Researcher: The surface this binder covers is a largely hydrophobic stretch of β-strands, bordered by loops, on a cupin from Eubacteriales. The binder is a 71-residue minibinder that lays two helices across it.

Target: MVLKKENMSTVVRSRLKGGRGDISFLNFADCTGFRNCRLLSEMTLPVGASIGEHTHENESEYYIISEGTGLAVDNGVERIVEKGDLVVTNHGESHKLVNTGDVPLKAIAIIVTYQQ

Starting binder: SSEEAEELRKKLEAQQQYLEDLKIIRAILIQMMKQNGSSEDLEKFLAEHLDPQMEAVEKKIDSLEAELAAQ

Backbone model:
Amino acid sequence: MVLKKENMSTVVRSRLKGGRGDISFLNFADCTGFRNCRLLSEMTLPVGASIGEHTHENESEYYIISEGTGLAVDNGVERIVEKGDLVVTNHGESHKLVNTGDVPLKAIAIIVTYQQ
Amino acid sequence: SSEEAEELRKKLEAQQQYLEDLKIIRAILIQMMKQNGSSEDLEKFLAEHLDPQMEAVEKKIDSLEAELAAQ
Repeated sequence: MVLKKENMSTVVRSRLKGGRGDISFLNFADCTGFRNCRLLSEMTLPVGASIGEHTHENESEYYIISEGTGLAVDNGVERIVEKGDLVVTNHGESHKLVNTGDVPLKAIAIIVTYQQ
Repeated sequence: SSEEAEELRKKLEAQQQYLEDLKIIRAILIQMMKQNGSSEDLEKFLAEHLDPQMEAVEKKIDSLEAELAAQ
């Protein structure tokens, strides 16, 4: 399978999960064709932007930090994140992500939903 | 029982679809690695999370197939 960049959509989401700013998503695929994936994208958080704290149910979300630095809140625990870090949030767990750096924070975001 | 067999068939089908979705996700991530050059971040994610999860699903499929064959 070959994915062409010109066929990838971009969506901007404001105040995602109650966070701050406009976060852009470069979608690698149209996830409506998956039963077990609802997000497969590169996120870009501008300086000062954030994704508000939220809980996942019957799914896992992975953030693979590819650029910049920030603060992840992992089940209430604050952790500094930078390029190369992986944030894993499974069923029943919560997370928050904040760009606390001075450049855009980029992460590959993947949500794999559990089949019941 | 036929009720147990039907439940096993539903579980098997769900796991097979889950494996197929994971395979497509893997292929997409590999393509993105090639587009951006070698990426240790993505290789680490594949080795530590995605590939083990796919292997676990394959083992679950094998187990469900064996249980169903015993019906």

Modeller: All the structures and binding outcomes here are computed predictions, not measurements. Each design is compared with the baseline, the best one so far, which begins as that starting binder.

Researcher: Does p.Asp21Lys + p.Met32Glu + p.Phe45Leu hurt or help binding?

Modeller: It hurts, in the prediction, and no reliable pose emerges. In the baseline's first helix, Asp21 hydrogen-bonds to the backbone of target Arg35 and Asn36, and Met32 lies against target Met8 and Phe28. Phe45, in the second helix, covers target Tyr62, Ile64, Leu86 and Ile110. Reversing a charge, adding one among hydrophobic residues and shrinking a ring could each contribute.

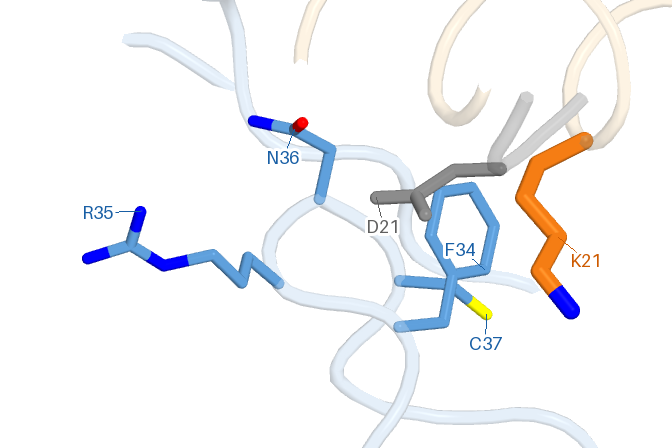
The p.Asp21Lys edit beside target Phe34, Arg35, Asn36 and Cys37, with the old side chain gray, the new one orange and target residues blue. Each close-up shows one of several predicted models, with close polar atoms joined by dashes; a bond that most other predictions lack is treated as absent in the text.

Researcher: What happens to binding with p.Asn36Tyr + p.Asp41Leu?

Modeller: It likely goes up. Binder position 36, previously without a steady contact, now hydrogen-bonds to target Glu42 and rests on Ile108. In the binder's loop, Leu41 gives up aspartate's salt bridge to target Lys83, keeps Gly84 and gains Ile64. Broader hydrophobic coverage may outweigh the lost charge pair, though neither edit is tested alone. This becomes the baseline.

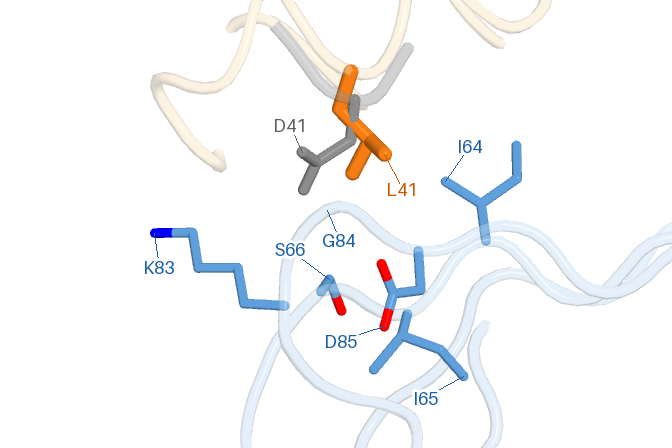
The p.Asp41Leu edit near target Ile64, Lys83 and Gly84.

Researcher: Is binding impaired by p.Gln15Met + p.Asp21Gln + p.Ile24Val?

Modeller: Yes, predicted binding is badly impaired, and the placement is uncertain. Binder Gln15 only grazes target Gln115, whereas Asp21 and Ile24 both touch target Phe34. Removing the charge at 21 and shortening 24 may loosen the hold on that loop.

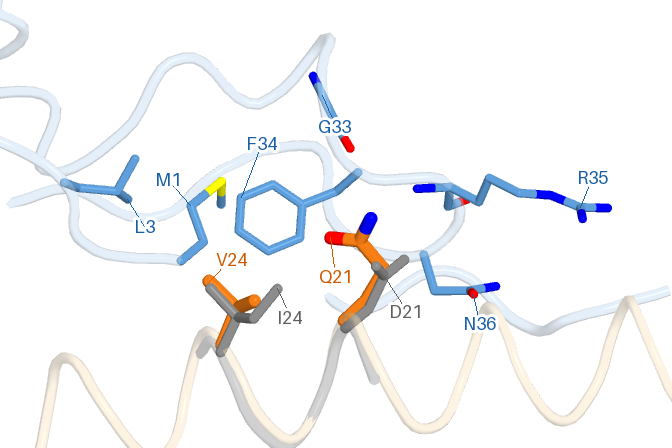
The p.Asp21Gln and p.Ile24Val edits, overlaid on the baseline pose, near target Phe34, Arg35 and Asn36.

Researcher: Would p.Tyr18Phe + p.Asp21Glu tend to improve or spoil binding?

Modeller: It tends to improve predicted binding. Binder Phe18 keeps target Asn36 and Val112 and exchanges Gln115 for Tyr114. Glu21 preserves both backbone hydrogen bonds and now leans against target Arg35. The ring and the acid both survive, perhaps with a better fit, and both edits join the baseline.

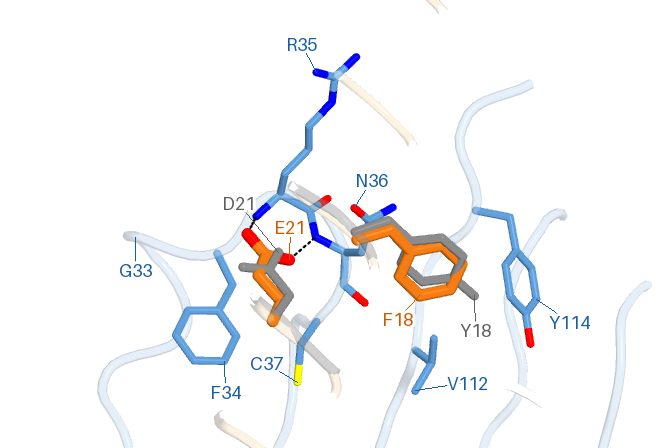
The p.Tyr18Phe and p.Asp21Glu edits among target Phe34, Arg35, Asn36, Val112 and Tyr114.

Researcher: What's the verdict on p.Phe18Ser + p.Glu21Gln + p.Met32Arg?

Modeller: Unfavourable, with much weaker predicted binding. Binder Ser18 hydrogen-bonds to target Arg35 and Asn36 but loses Val112 and Tyr114. Gln21 bonds to the target backbone at Gly33 and Arg35, leaving Asn36. Arg32 gains a salt bridge to target Glu42 and loses Met8. The new polar links apparently cannot repay what is lost.

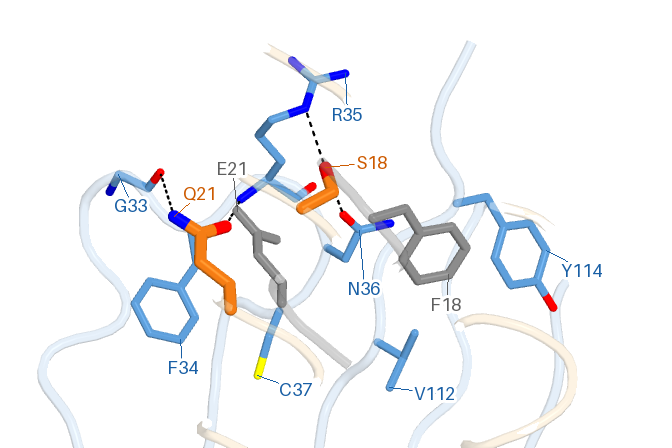
The p.Phe18Ser and p.Glu21Gln edits near target Gly33, Arg35, Asn36 and Val112.

Researcher: Say whether p.Ile24Arg + p.Phe45Met hurts or helps.

Modeller: It's predicted to hurt greatly, leaving no trustworthy pose. Arginine puts a charge where binder Ile24 meets target Phe34. Methionine at 45 stays hydrophobic but lacks the flat ring that spans the target's strands. Either could be responsible.

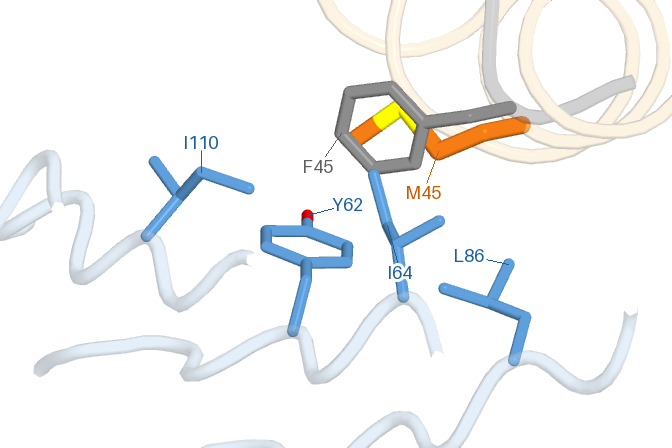
The p.Phe45Met edit over target Tyr62, Ile64, Leu86 and Ile110.

Researcher: Where does binding go with p.Ala14Trp + p.Glu21Val + p.Leu41Trp?

Modeller: Likely far down, and the binder finds no definite position. Valine at 21 cannot make glutamate's side-chain hydrogen bonds. Tryptophan might also crowd binder position 14, beside target Arg35 and Asn36, or position 41, against target Ile64 and Gly84.

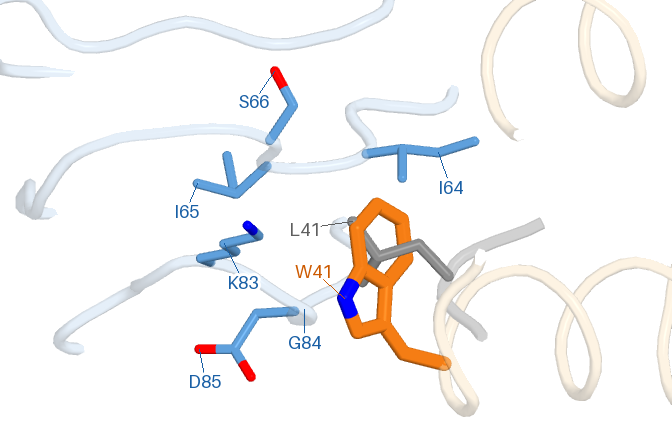
The p.Leu41Trp edit near target Ile64, Ser66 and Gly84.

Researcher: Does p.Phe18Tyr + p.Phe45Tyr impair binding?

Modeller: Yes, severely in the model, and the pose shifts. Binder Tyr18 loses target Val112. Tyr45 hydrogen-bonds to target Tyr62 and reaches Val88, but leaves Ile64, Leu86 and Ile110. Binder Ile25 and Leu29 change partners too. Earlier baselines accommodate Tyr18, so I suspect the hydroxyl at 45, which may suit that greasy patch poorly.

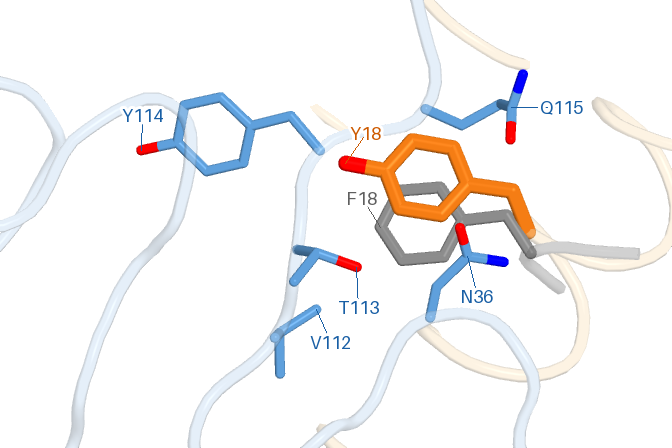
The p.Phe18Tyr edit beside target Asn36, Val112, Tyr114 and Gln115.

Researcher: Should I expect p.Ile28Ala + p.Leu29Phe to improve or spoil binding?

Modeller: Expect it to spoil binding considerably. In the first helix, Ala28 keeps target Leu40 but cannot reach Leu3 or Phe28. Phe29 meets target Ile64 instead of Leu40 and Ile110. Despite small gains nearby, bulk added at one position doesn't seem to replace bulk removed next door.

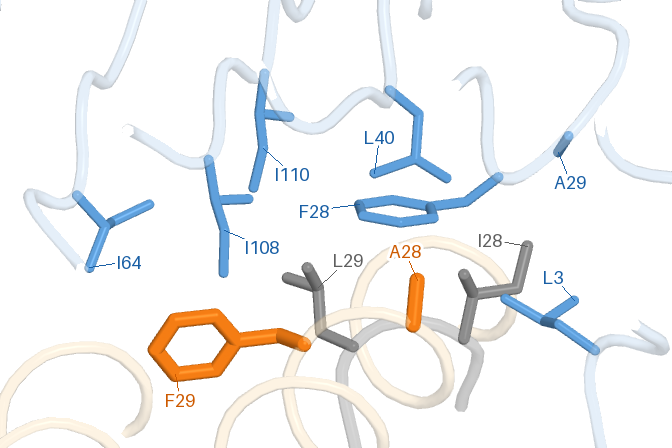
The p.Ile28Ala and p.Leu29Phe edits among target Leu3, Phe28, Leu40, Ile64 and Ile110.

Researcher: And the verdict on p.Leu29Asp + p.Gln53Val?

Modeller: Strongly unfavourable for predicted binding. Binder Asp29 only skims target Leu40 and Ile110, where leucine sits snugly. Val53, in the second helix, loses faint contacts with target Tyr62, Val112 and Tyr114. The likelier culprit is the acid, since burying a charge against hydrocarbon is costly.

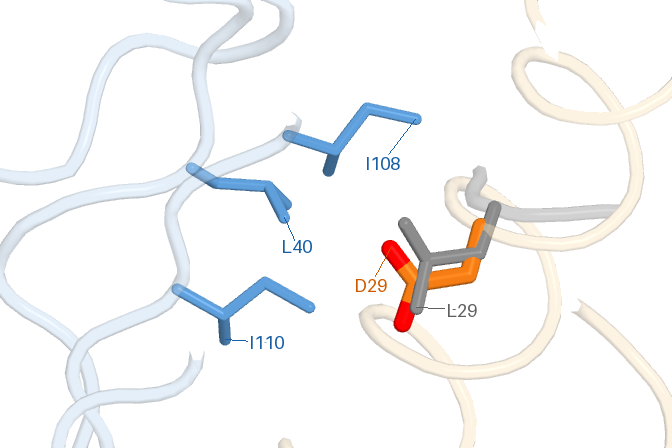
The p.Leu29Asp edit facing target Leu40, Ile108 and Ile110.

Researcher: Does p.Leu29Glu + p.Phe45Met help or hurt?

Modeller: It hurts badly in the prediction, with no dependable pose. Binder Leu29 and Phe45 both rest on target Ile110, so adding a charge at one and removing the ring at the other may undermine the same patch twice.

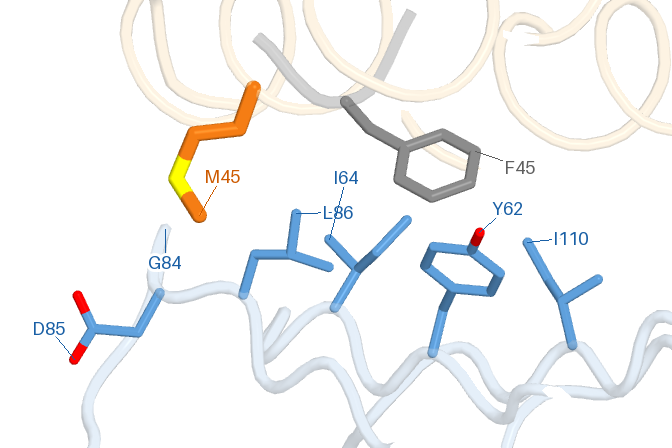
The p.Phe45Met edit near target Tyr62, Ile64, Leu86 and Ile110.

Researcher: What happens with p.Gln17His + p.Phe45His + p.Gln53Tyr?

Modeller: Binding likely falls a long way, and the binder sits differently. Its His17 loses target Arg35, while Tyr53 settles against target Tyr114. His45 touches target Tyr62 and Val88 and hydrogen-bonds to Asn90, abandoning Ile64, Leu86 and Ile110. A polar ring seems a poor substitute, although the changed pose blurs the cause.

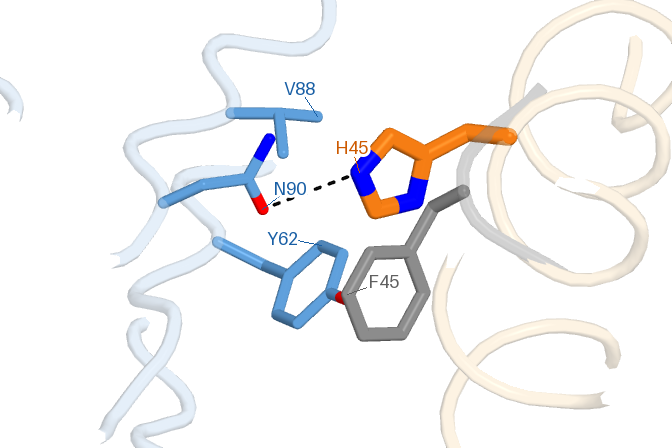
The p.Phe45His edit near target Tyr62, Val88 and Asn90, with the old binder overlaid on the new pose.

Researcher: Is binding impaired by p.Phe18Gln + p.Glu21Tyr?

Modeller: Yes, heavily, the prediction says, and no convincing pose forms. The binder loses the ring that meets target Val112 and Tyr114, and a bulky neutral group replaces the acid at the Arg35–Asn36 backbone. Both plausibly matter.

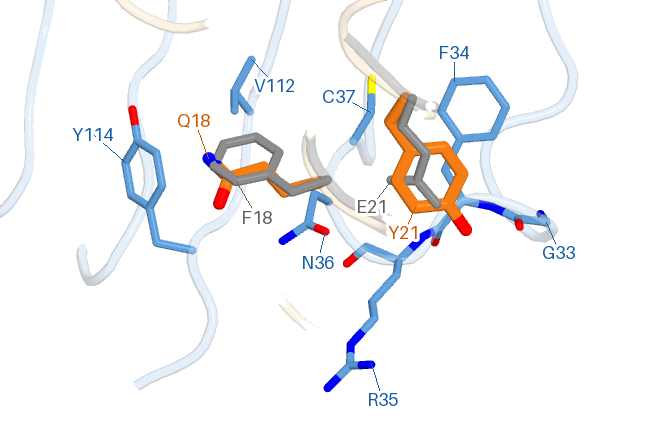
The p.Phe18Gln and p.Glu21Tyr edits, overlaid on the baseline pose, near target Arg35, Asn36, Val112 and Tyr114.

Researcher: Does p.Ile28Val + p.Phe45Ala tend to improve binding or spoil it?

Modeller: It spoils predicted binding by a wide margin, and the pose changes. Binder Val28 loses target Leu3 and Phe28, just brushing Leu40 and Ile110. Ala45 touches only target Val88. The smaller side chains probably leave too little hydrophobic surface to hold the original arrangement.

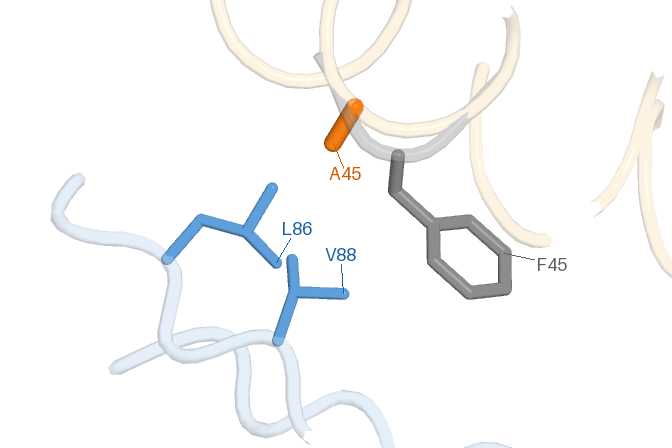
The p.Phe45Ala edit near target Leu86 and Val88, with the old binder overlaid on the new pose.

Researcher: What's the verdict on p.Ala14Gly + p.Leu29Glu + p.Leu41Lys?

Modeller: Very unfavourable as modelled, with the placement unresolved. Charges replace the binder leucines facing target Leu40, Ile110 and Ile64, and glycine may loosen the first helix. Binder position 41 holds an aspartate at the start, so charge there seems less suspect than at 29.

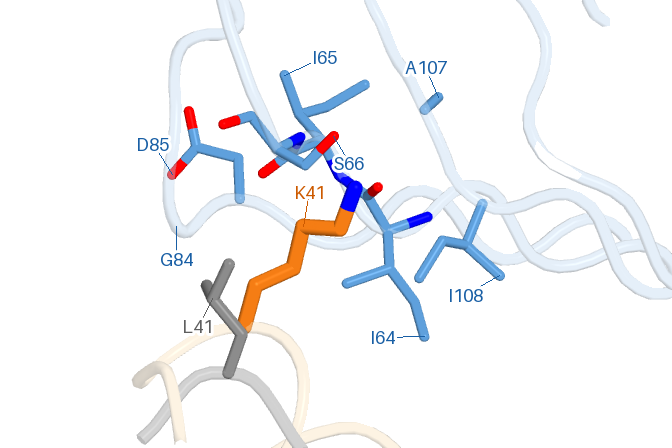
The p.Leu41Lys edit, overlaid on the baseline pose, near target Ile64, Ser66 and Gly84.

Researcher: Say whether p.Glu21Pro + p.Ala27Asn helps or hurts.

Modeller: It's expected to hurt a great deal, and no pose is credible. Binder Ala27 has only a glancing contact with target Met1. Proline is the stronger suspect, since it removes the acid's hydrogen bonds and tends to kink a helix.

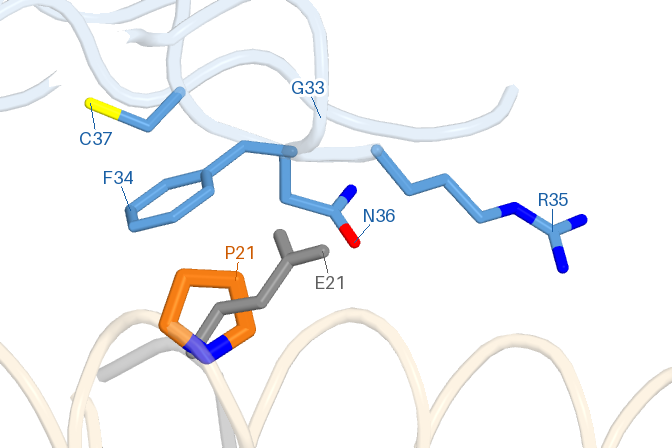
The p.Glu21Pro edit, overlaid on the baseline pose, beside target Phe34, Arg35 and Asn36.

Researcher: What becomes of binding with p.Ala14Asp + p.Ile25Gly?

Modeller: It likely drops steeply, with no settled pose. Binder Ile25 nestles among target Phe34, Cys37 and Leu40, so glycine would leave a gap and could destabilize the helix. The contribution of binder Asp14 is unclear.

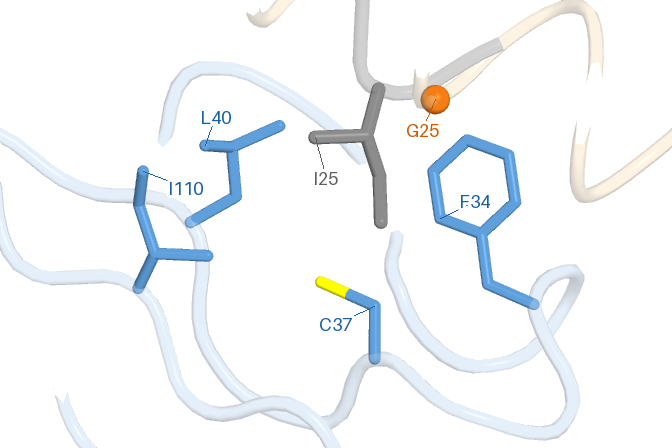
The p.Ile25Gly edit among target Phe34, Cys37, Leu40 and Ile110.

Researcher: Is binding impaired by p.Gln31Asn + p.His49Leu?

Modeller: No, predicted binding is roughly preserved. Binder Asn31 loses target Val2 and the hydrogen bond to Leu3's backbone. Leu49 keeps histidine's partners, target Tyr62, Leu86 and Val88, and binder Lys44 gains a hydrogen bond to the backbone of target Gly84. These positions may be tolerant, or the changes may cancel. The baseline stays.

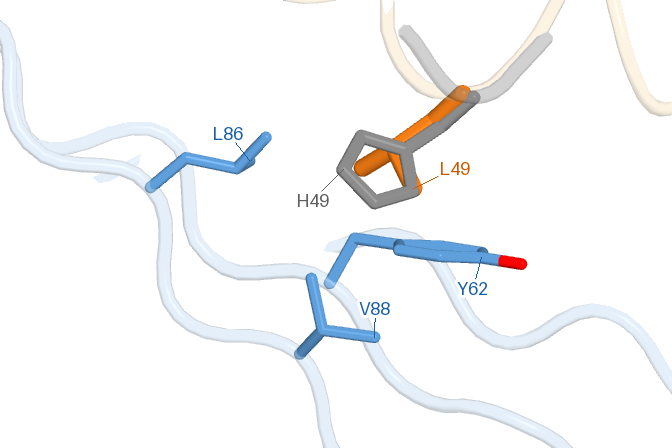
The p.His49Leu edit against target Tyr62, Leu86 and Val88.

Researcher: Would p.Ala14Tyr + p.Met33His + p.Lys44Leu tend to improve or spoil binding?

Modeller: It tends to improve it, by the prediction. Where alanine hardly reaches, binder Tyr14 lies against target Arg35, Asn36 and Gln115, hydrogen-bonding to Asn36 and the Gln115 backbone. Leu44 gains target Leu86, while Leu41 loses Gly84. Binder position 33 has no steady contact before or after. Extending the interface at 14 and 44 plausibly explains the gain, and all three edits carry forward.

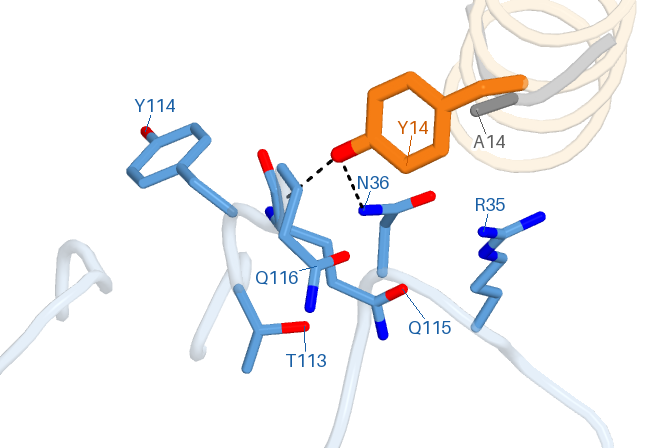
The p.Ala14Tyr edit beside target Arg35, Asn36 and Gln115.

Researcher: Which design is best overall?

Modeller: That one, with a confidently modelled interface and far better predicted binding than the start. It carries p.Ala14Tyr + p.Tyr18Phe + p.Asp21Glu + p.Met33His + p.Asn36Tyr + p.Asp41Leu + p.Lys44Leu, though binder Tyr36 is no longer among the main contacts.

Final binder: SSEEAEELRKKLEYQQQFLEELKIIRAILIQMHKQYGSSELLELFLAEHLDPQMEAVEKKIDSLEAELAAQ

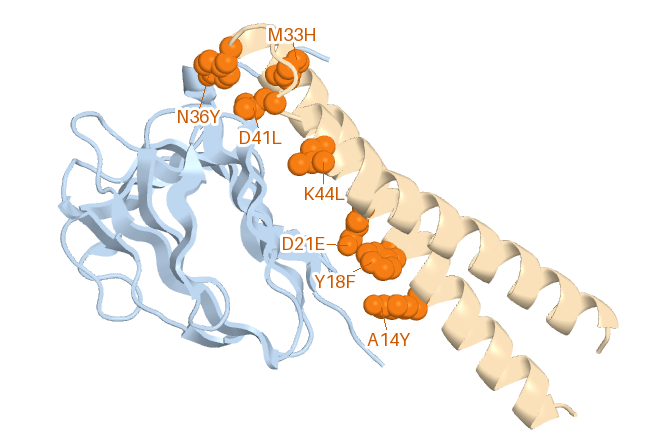
The whole final complex, target pale blue and binder pale orange, with side chains that differ from the start as orange spheres.

Researcher: So what does this target want from a binder?

Modeller: The predictions favour a continuous hydrophobic face. On the binder's first helix, that means Ile24, Ile25, Ile28, Leu29 and Met32, covering target Leu3, Met8, Phe28, Phe34, Leu40 and Ile110. On the second, it means Phe45 over target Tyr62, Ile64, Leu86 and Ile110, supported by leucines at 41 and 44. Binder position 49 accepts histidine or leucine.

At the target's Arg35–Asn36 loop, they favour an acid at binder position 21 to bond with the backbone, with aromatic rings at 14 and 18 reaching toward the target's C-terminal tail.

Because the edits come in groups, individual effects remain inferences. Still, the predictions argue against charging or shrinking the hydrophobic face, replacing Phe45, removing the acid at 21, or putting glycine or proline in the first helix.